# Shaping a minibinder for mouse group V phospholipase A2

The target, mouse group V phospholipase A2: MKGLLTLAWFLACSVPAVPGGLLELKSMIEKVTGKNAFKNYGFYGCYCGWGGRGTPKDGTDWCCQMHDRCYGQLEEKDCAIRTQSYDYRYTNGLVICEHDSFCPMRLCACDRKLVYCLRRNLWTYNPLYQYYPNFLC

The starting binder, 85 residues long: DPEEYEDMYDFFELMLESMPEMTEEEREELLEALEKMYQAYKRAYEAASSSGSGSSSGYDSEYFSFFLREIERMADEFRARLLAQ

Structure prediction before any mutation:
């Protein structure tokens, strides 16, 4: 039955895959904002990082909420957002996504939208939200 | 909330899967961020315990203790993989 092949596929997927996207996102955040991504945005507010509930704390947090939604839309389109890698260039303040395929282009576009939003909100970045416990959301 | 735990584990798994592609500096940055997050949770737990209030709105000492243990476990596993590389 086709179900047995599907089960074997799930078990095979326990093998670590080379993750895509996280390091591209980290790189893009750092080039565009000038801030270290893990330290400054890894656990920020209610939506930056693993969070996903409550009212966003500020503009920076709102950027991350929109990014979570952008990723959710790609998952609905069957993009493997956790493993999909892409290429981009950053020049003269612009992020240029270098793809003509749907999933890598749209993933890059989600990340581009995030980092532009983060840059626009740098002036209100609040260190009190930098390591924000999600149960307070 | 089981969904909250799954997001935490998913993020942790992504970080671990990204380690072979990280530089040593990047791994240290991530570990530092995890340790800072652990301390933020710990401070919030101590503040809630100090108030002696049952008004923690759906969170109790068992939830805080679970989150602290899991964040600490994740940081320990990440640190162990850093030393192995």
């Amino acid at each position: 039955m086709k179900g047995l092949l599907t089960l074997a596929w799930f078990l095979a997927c326990s093998v670590p895959a080379v993750p895509g996207g996280l390091l591209e996102l980290k790189s893009m955040i750092e080039k565009v904002t000038g801030k270290n991504a893990f330290k400054n945005y890894g656990f920020y507010g209610c939506y930056c990082g693993w969070g996903g509930r409550g009212t966003p704390k500020d503009g920076t947090d709102w950027c991350c909420q929109m990014h979570d939604r952008c990723y959710g839309q790609l998952e609905e389109k069957d993009c493997a957002i956790r493993t999909q890698s892409y290429d981009y260039r950053y020049t003269n303040g612009l992020v240029i996504c270098e793809h003509d395929s749907f999933c890598p282009m749209r993933l890059c576009a989600c990340d581009r939208k995030l980092v532009y939003c983060l840059r626009r909100n740098l002036w209100t970045y609040n260190p009190l939200y930098q390591y924000y416990p999600n149960f307070l959301c | 909330d089981p969904e909250e735990y799954e997001d935490m584990y998913d993020f942790f798994e992504l970080m671990l899967e990204s380690m072979p592609e990280m530089t040593e500096e990047e791994r240290e940055e991530l570990l530092e961020a995890l340790e800072k997050m652990y301390q933020a949770y710990k401070r919030a737990y101590e503040a809630a315990s100090s108030s002696g209030s049952g008004s923690s709105s759906g969170y109790d000492s068992e939830y805080f203790s679970f989150f602290l243990r899991e964040i600490e476990r994740m940081a320990d596993e990440f640190r162990a993989r850093l030393l192995a590389q």

The binder's three helices meet a site where the target presents aromatic residues (Phe38, Phe43, Trp50, Tyr131, Phe135), leucines (Leu22, Leu23) and positive charges (Lys26, Lys39, Arg53, Arg82). All structures and binding effects here are computed, and nothing has been measured. Each mutant is made from and compared with the working design, the best so far. Changes always refer to binder residues.

## Mutant 1

Met37, in helix 2, lies against target Phe43, Trp50, Tyr131 and Tyr132. What does Met37→Tyr do?

It is predicted to improve binding, and the mutant becomes the working design. Tyr37 keeps the first three partners, trades Tyr132 for Pro133 and hydrogen-bonds to the target's Asn134 backbone, while binder Tyr41 loses its bond there. A ring with a polar tip probably suits this aromatic patch edged with backbone.

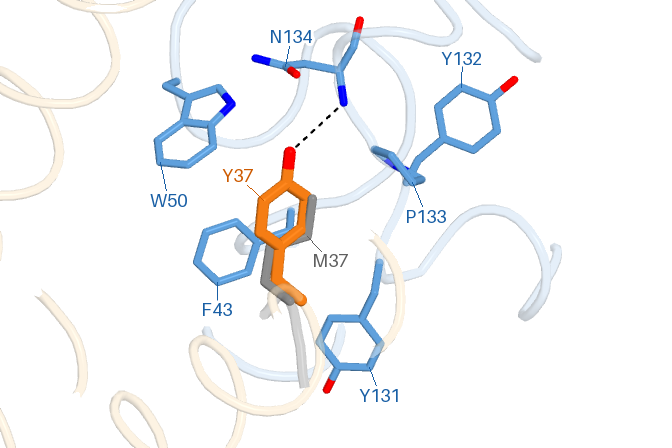
Met37→Tyr near target Phe43, Trp50 and Asn134, with the old side chain gray, the new one orange and target residues blue. Each close-up shows one of several predicted models, with close polar atoms joined by dashes; the text counts only contacts that most of the models share.

## Mutant 2

Asp10 grazes target Arg82, Glu26 and Glu32 form salt bridges with target Lys26 and Lys39, and Tyr41 rests on target Pro133 and Phe135. How do Asp10→Glu, Glu26→Gln, Glu32→Ile and Tyr41→Asp fare together?

They are predicted to impair binding severely, and no reliable complex emerges. Removing two salt bridges while putting a charge against hydrophobic rings could explain this, though the blame cannot be divided.

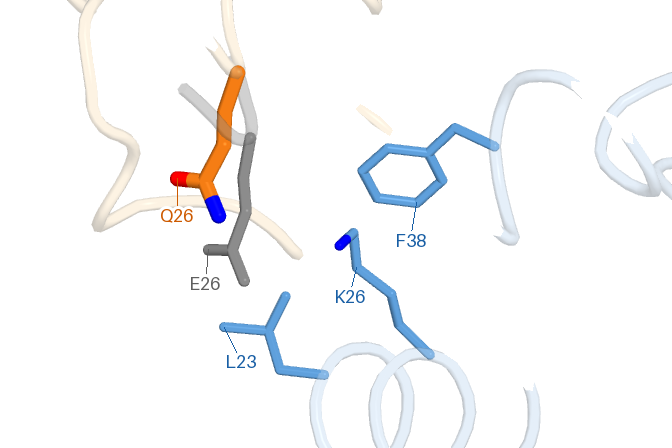
Glu26→Gln, overlaid on the working design's pose, near target Leu23, Lys26 and Phe38.

## Mutant 3

In helix 2, Glu32 pairs with target Lys39, Ala33 touches target Phe38 and Phe43, Tyr37 sits in the aromatic patch, and Ala40 meets target Tyr131. What follows from Glu32→Tyr, Ala33→Pro, Tyr37→Leu and Ala40→Leu?

Predicted binding is greatly impaired, and the binder shifts. Tyr32 and Pro33 touch target Tyr131, and Leu40 meets target Pro133, but position 32's salt bridge and position 37's hydrogen bond disappear. Proline may also distort the helix.

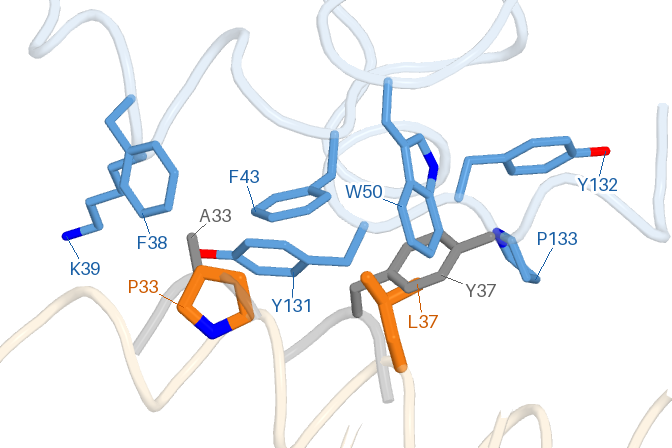
Tyr37→Leu and Ala33→Pro near target Phe38, Phe43, Trp50 and Tyr131.

## Mutant 4

In helix 1, Met8 leans on target Trp50, and Phe11 on target Phe43, Gly49 and Trp50. What is the effect of Met8→Glu with Phe11→Gln?

The pair is predicted to impair binding. Glu8 gains a hydrogen bond to target Asn134, but Gln11 loses Phe43. Both still touch Trp50, where polar groups are probably poor substitutes for hydrophobic ones.

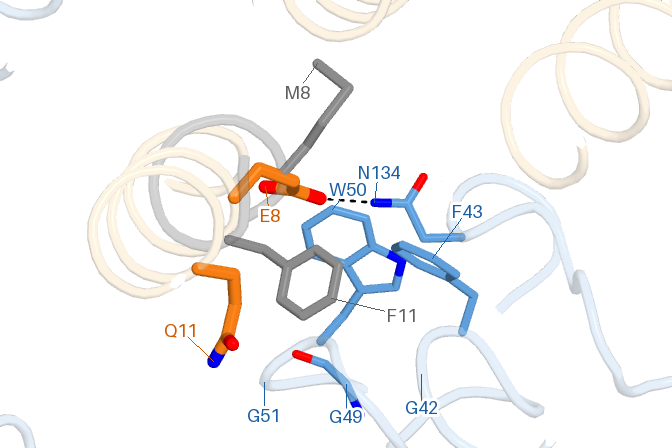
Phe11→Gln and Met8→Glu near target Phe43, Gly49, Trp50 and Asn134.

## Mutant 5

Asp7 skims target Trp50 and Gly51, Glu29 bonds to target Lys26 and Asn36, Lys36 lies on target Tyr131, and Tyr37 bonds to the target's Asn134 backbone. Where do Asp7→Asn, Glu29→Met, Lys36→Ala and Tyr37→Trp lead?

Together they impair predicted binding. Asn7 and Ala36 touch target Trp50 and Tyr131 respectively, but Met29 makes neither polar bond. Trp37 bonds to the target's Tyr132 backbone instead and loses target Pro133. Either the missing bonds or the larger ring could be responsible.

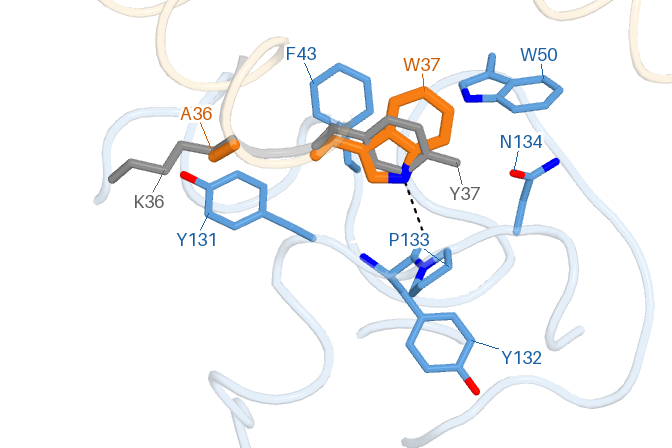
Tyr37→Trp and Lys36→Ala near target Trp50, Tyr131, Tyr132 and Asn134.

## Mutant 6

Glu4 pairs with target Arg53, Ala33 sits against target Phe38 and Phe43, and Lys36 and Phe67 touch target Tyr131 and Asn134 respectively. What happens with Glu4→Arg, Ala33→Lys, Lys36→His and Phe67→Tyr?

Binding is predicted to be badly impaired, with no trustworthy placement of the binder. Arg4 would face a like charge, and Lys33 would push a long, charged chain into alanine's space between rings. Both are plausible causes.

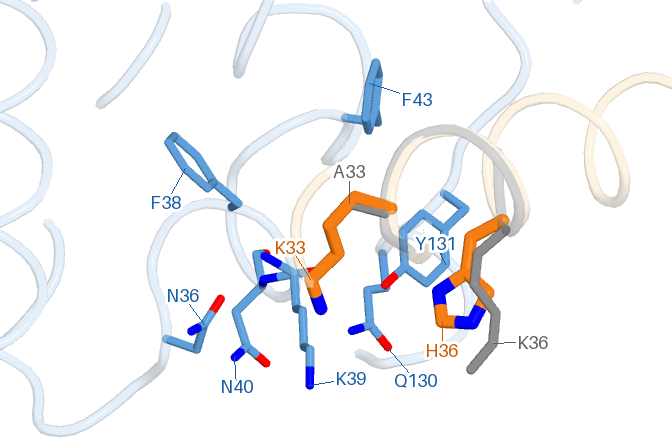
Ala33→Lys and Lys36→His, overlaid on the working design's pose, near target Phe38, Phe43 and Tyr131.

## Mutant 7

In helix 2, Leu34 contacts target Phe43, and Ala44 contacts target Pro133 and Phe135. How does the design respond to Leu34→Gln and Ala44→Glu?

These changes are predicted to impair binding. Gln34 only brushes Phe43, while Glu44 adds target Leu136 to its partners. That extra contact places a charge among nonpolar groups, so both changes may be mismatched to their surroundings.

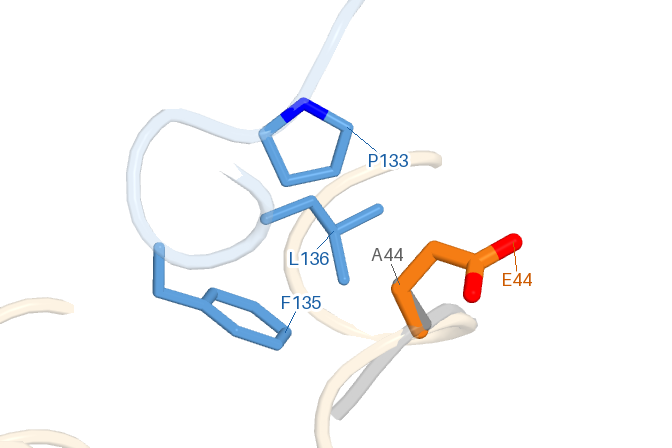
Ala44→Glu near target Pro133, Phe135 and Leu136.

## Mutant 8

Phe11 lies across target Phe43, Gly49 and Trp50. What does Phe11→Arg do alone?

The change impairs predicted binding. Arg11 forms a salt bridge with target Asp68 and a hydrogen bond to the target's Gly49 backbone, yet loses Phe43, as Gln11 did. The new bonds apparently cannot repay the loss of aromatic packing.

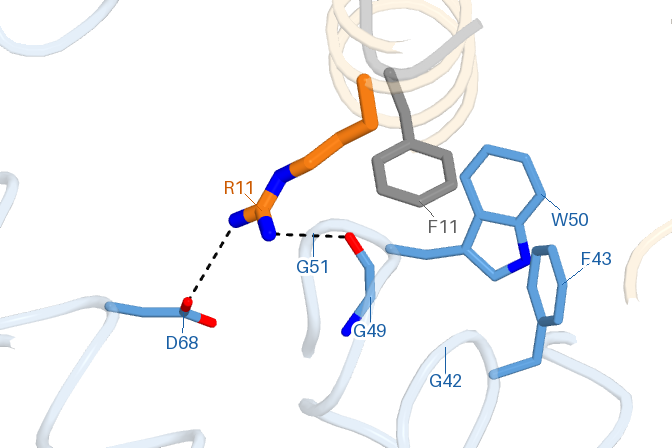
Phe11→Arg near target Phe43, Gly49, Trp50 and Asp68.

## Mutant 9

In helix 1, Asp7 lightly touches target Trp50 and Gly51, and Glu13 grazes target Arg82. What comes of Asp7→Asn with Glu13→Lys?

Predicted binding is essentially unchanged, so the working design stays. Asn7 still skims Trp50, and Lys13 has no lasting target contact. Both positions seem peripheral, which makes Asn7 an unlikely culprit in mutant 5.

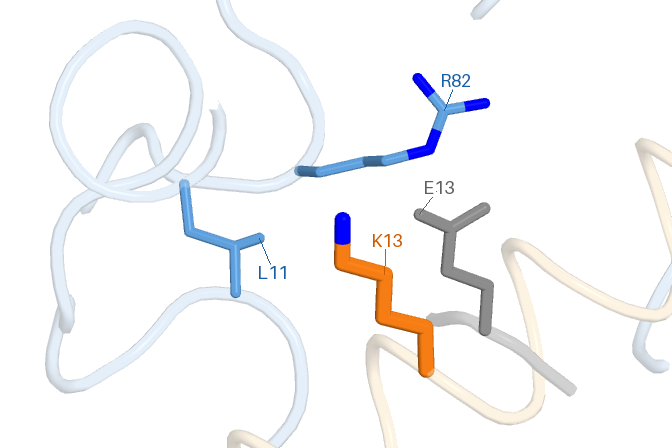
Glu13→Lys with target Leu11 and Arg82.

## Mutant 10

Leu34 rests against target Phe43. What is the effect of Leu34→Arg?

This single change is predicted to impair binding sharply. Like Gln34, Arg34 hardly reaches Phe43. That small contact loss does not explain so large an effect; perhaps leucine also supports the packing of the binder's own helices.

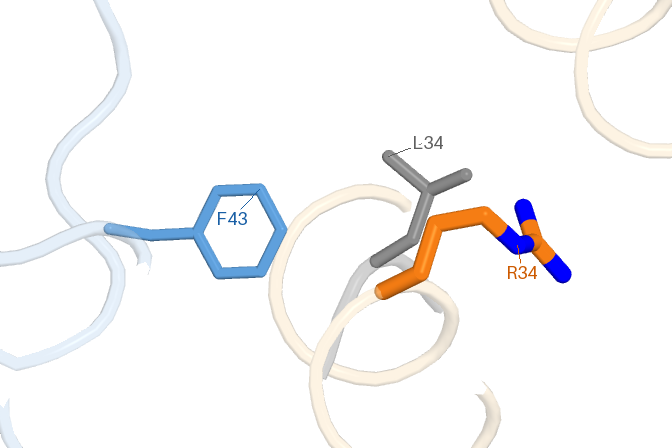
Leu34→Arg beside target Phe43.

## Mutant 11

Glu26 forms a salt bridge with target Lys26, and Leu34 touches target Phe43. How do Glu26→Arg and Leu34→Gln fare?

The model yields no dependable complex, and binding is predicted to be severely impaired. Arg26 would turn attraction into repulsion. Gln34 also appeared in the milder setback of mutant 7, making the charge reversal a likely contributor.

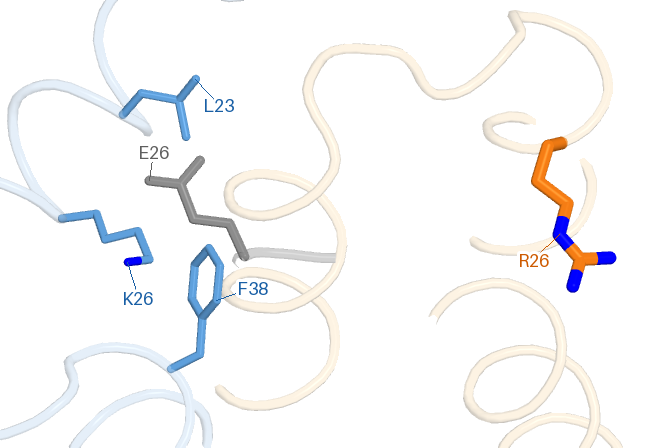
Glu26→Arg, overlaid on the working design's pose, near target Leu23, Lys26 and Phe38.

## Mutant 12

Phe11 covers target Phe43, Gly49 and Trp50, Ser18 grazes target Pro19 and Leu22, Lys36 meets target Tyr131, and Tyr41 meets target Pro133 and Phe135. What results from Phe11→Tyr, Ser18→Glu, Lys36→Gly and Tyr41→Val?

The combination leaves predicted binding about level and is not kept. Tyr11 retains its packing and bonds to the target's Gly42 backbone, while Glu18 settles against target Pro19, Leu22 and Leu23. However, Gly36 scarcely touches Tyr131, Val41 loses Phe135, and binder Tyr37 loses its hydrogen bond. Gains and losses may cancel.

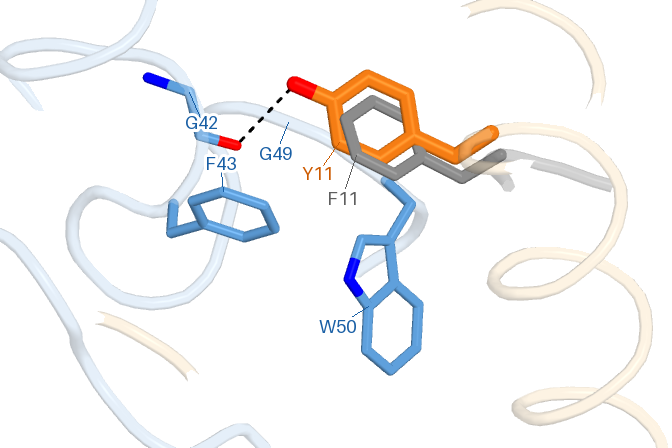
Phe11→Tyr near target Gly42, Phe43, Gly49 and Trp50.

## Mutant 13

Phe11 contacts target Phe43, Gly49 and Trp50, while Phe67, in helix 3, touches target Asn134. What about Phe11→Tyr with Phe67→Met?

The pair is predicted to improve binding, and both changes enter the working design. Tyr11 again bonds to the target's Gly42 backbone, and Met67 brushes Trp50. Unlike glutamine or arginine, tyrosine keeps the ring against Phe43. That is a likely benefit, although Met67 may share the credit.

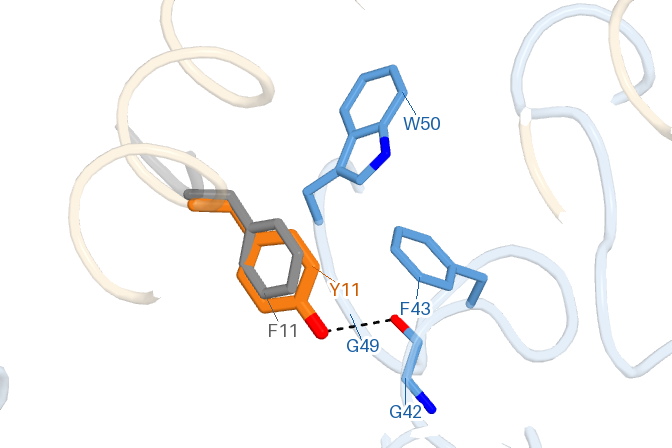
Phe11→Tyr among target Gly42, Phe43, Gly49 and Trp50.

## Mutant 14

In helix 1, Leu14 touches target Pro19, Ser18 skims target Pro19, Leu22 and Leu23, and Glu21 skims target Val18 and Leu23. In helix 3, Phe64 meets target Phe135. What do Leu14→Tyr, Ser18→Asn, Glu21→Ala and Phe64→Leu bring?

They improve predicted binding, and all four are carried forward. Tyr14 lies against target Leu22 and Arg82 and bonds to the backbone of target Gly20 and Leu22. Asn18 sits more firmly on Pro19 and Leu22, Ala21 grazes Leu23, and Leu64 keeps Phe135. Binder Tyr37 also gains a hydrogen bond to target Trp50. Better anchoring of helix 1 is a plausible reason, but no change is isolated.

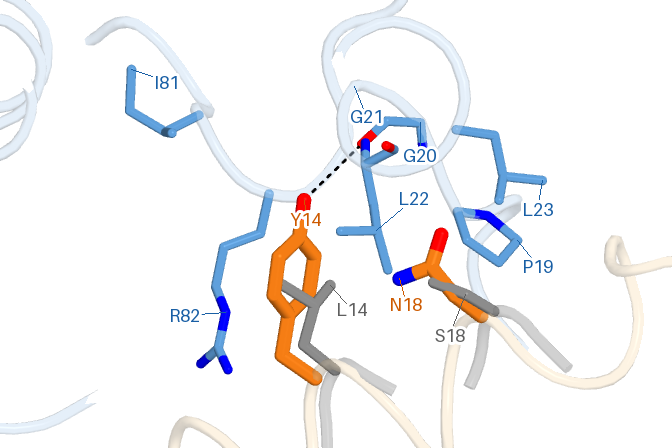
Leu14→Tyr and Ser18→Asn near target Pro19, Gly20, Leu22 and Arg82.

## Mutant 15

Glu4 and Met8 now both rest on target Trp50. What happens with Glu4→Gln and Met8→Gln?

Binding is predicted to be impaired. Both glutamines hydrogen-bond to target Asn134, Gln4 through its backbone, while binder Tyr37 loses its own bond to that residue. Gln8 still touches Trp50, but the amides may compete with Tyr37 and give poorer hydrophobic cover.

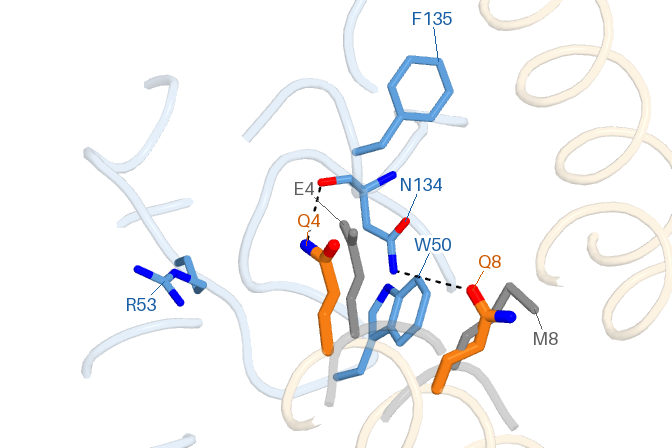
Glu4→Gln and Met8→Gln near target Trp50, Arg53 and Asn134.

## Mutant 16

Glu29 bonds to target Lys26 and Asn36, touches target Lys39 and lies near the like charge of target Glu30. What does Glu29→Asp do?

It makes little difference to predicted binding and is not adopted. The shorter Asp29 keeps Asn36, avoids Glu30 and moves its salt bridge to Lys39. With two lysines available, either acid seems able to find a partner.

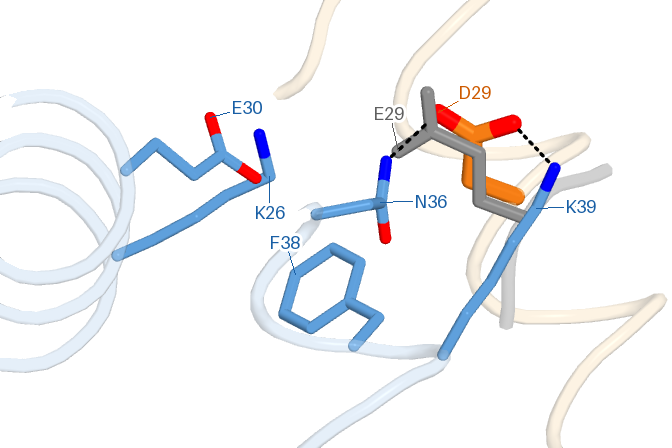
Glu29→Asp near target Lys26, Glu30, Asn36 and Lys39.

## Mutant 17

Glu4 lies on target Trp50. What is the effect of Glu4→Gln alone?

Predicted binding holds roughly steady, and the working design is retained. Gln4 again trades Trp50 for a bond to the target's Asn134 backbone. Since this is tolerated, Met8→Gln probably caused the impairment in mutant 15, alone or in combination with Gln4.

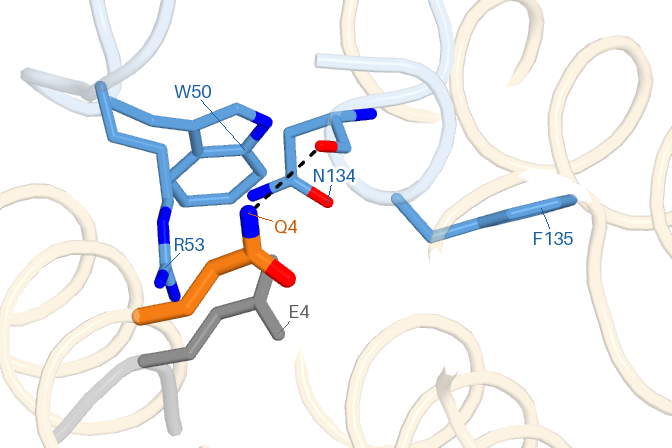
Glu4→Gln near target Trp50, Arg53, Asn134 and Phe135.

## Mutant 18

Tyr14 bonds to the backbone of target Gly20 and Leu22, loop residue Met22 touches target Phe38, Lys36 meets target Tyr131, and Tyr37 bonds to target Trp50 and Asn134. What follows from Tyr14→His, Met22→Glu, Lys36→Glu and Tyr37→Leu?

A large impairment of binding is predicted, along with a shifted pose. His14 keeps only target Arg82, Glu22 loses steady contact, and Glu36 stays on Tyr131. Leu37 touches just target Phe43 and Tyr131. Losing both tyrosines' hydrogen bonds probably loosens two anchors at once.

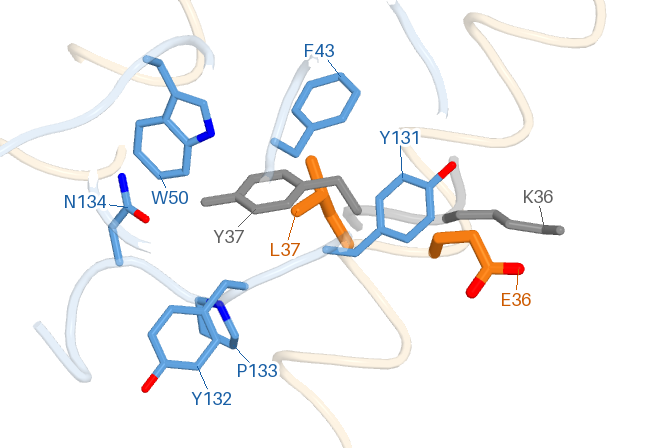
Tyr37→Leu and Lys36→Glu near target Phe43, Trp50, Tyr131 and Asn134.

## What the target wants

The best design overall is mutant 14, which combines Phe11→Tyr, Leu14→Tyr, Ser18→Asn, Glu21→Ala, Met37→Tyr, Phe64→Leu and Phe67→Met. It is predicted to improve binding greatly over the start, with a confidently modelled interface.

Its sequence: DPEEYEDMYDYFEYMLENMPAMTEEEREELLEALEKYYQAYKRAYEAASSSGSGSSSGYDSEYLSFMLREIERMADEFRARLLAQ

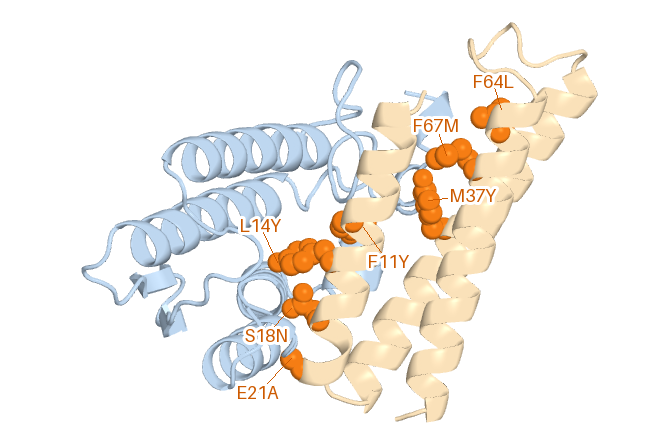
The final complex, with the target pale blue, the binder pale orange and side chains that differ from the start as orange spheres.

The predictions favor tyrosines at binder positions 11, 14 and 37, where rings can pack while hydroxyls reach polar partners. Tyr11 and Tyr37 share target Phe43 and Trp50, and Tyr14 holds the loop and helix around target Gly20 and Leu22. Only Tyr37's benefit is shown in isolation.

Around these, the predictions favor hydrophobic Met8 and Leu34, small Ala33 and Ala44, and acids at binder positions 26, 29 and 32 facing target Lys26 and Lys39, though much of this evidence comes from combined changes. Binder positions 7 and 13 look tolerant, position 4 accepts glutamine, and position 29 accepts either acid.

The models argue against arginine at binder positions 11 and 34 and, less directly, against polar residues at 8, positive charge at 26 and leucine at 37. On this target, a new polar bond is not expected to make up for lost packing against the aromatic patch.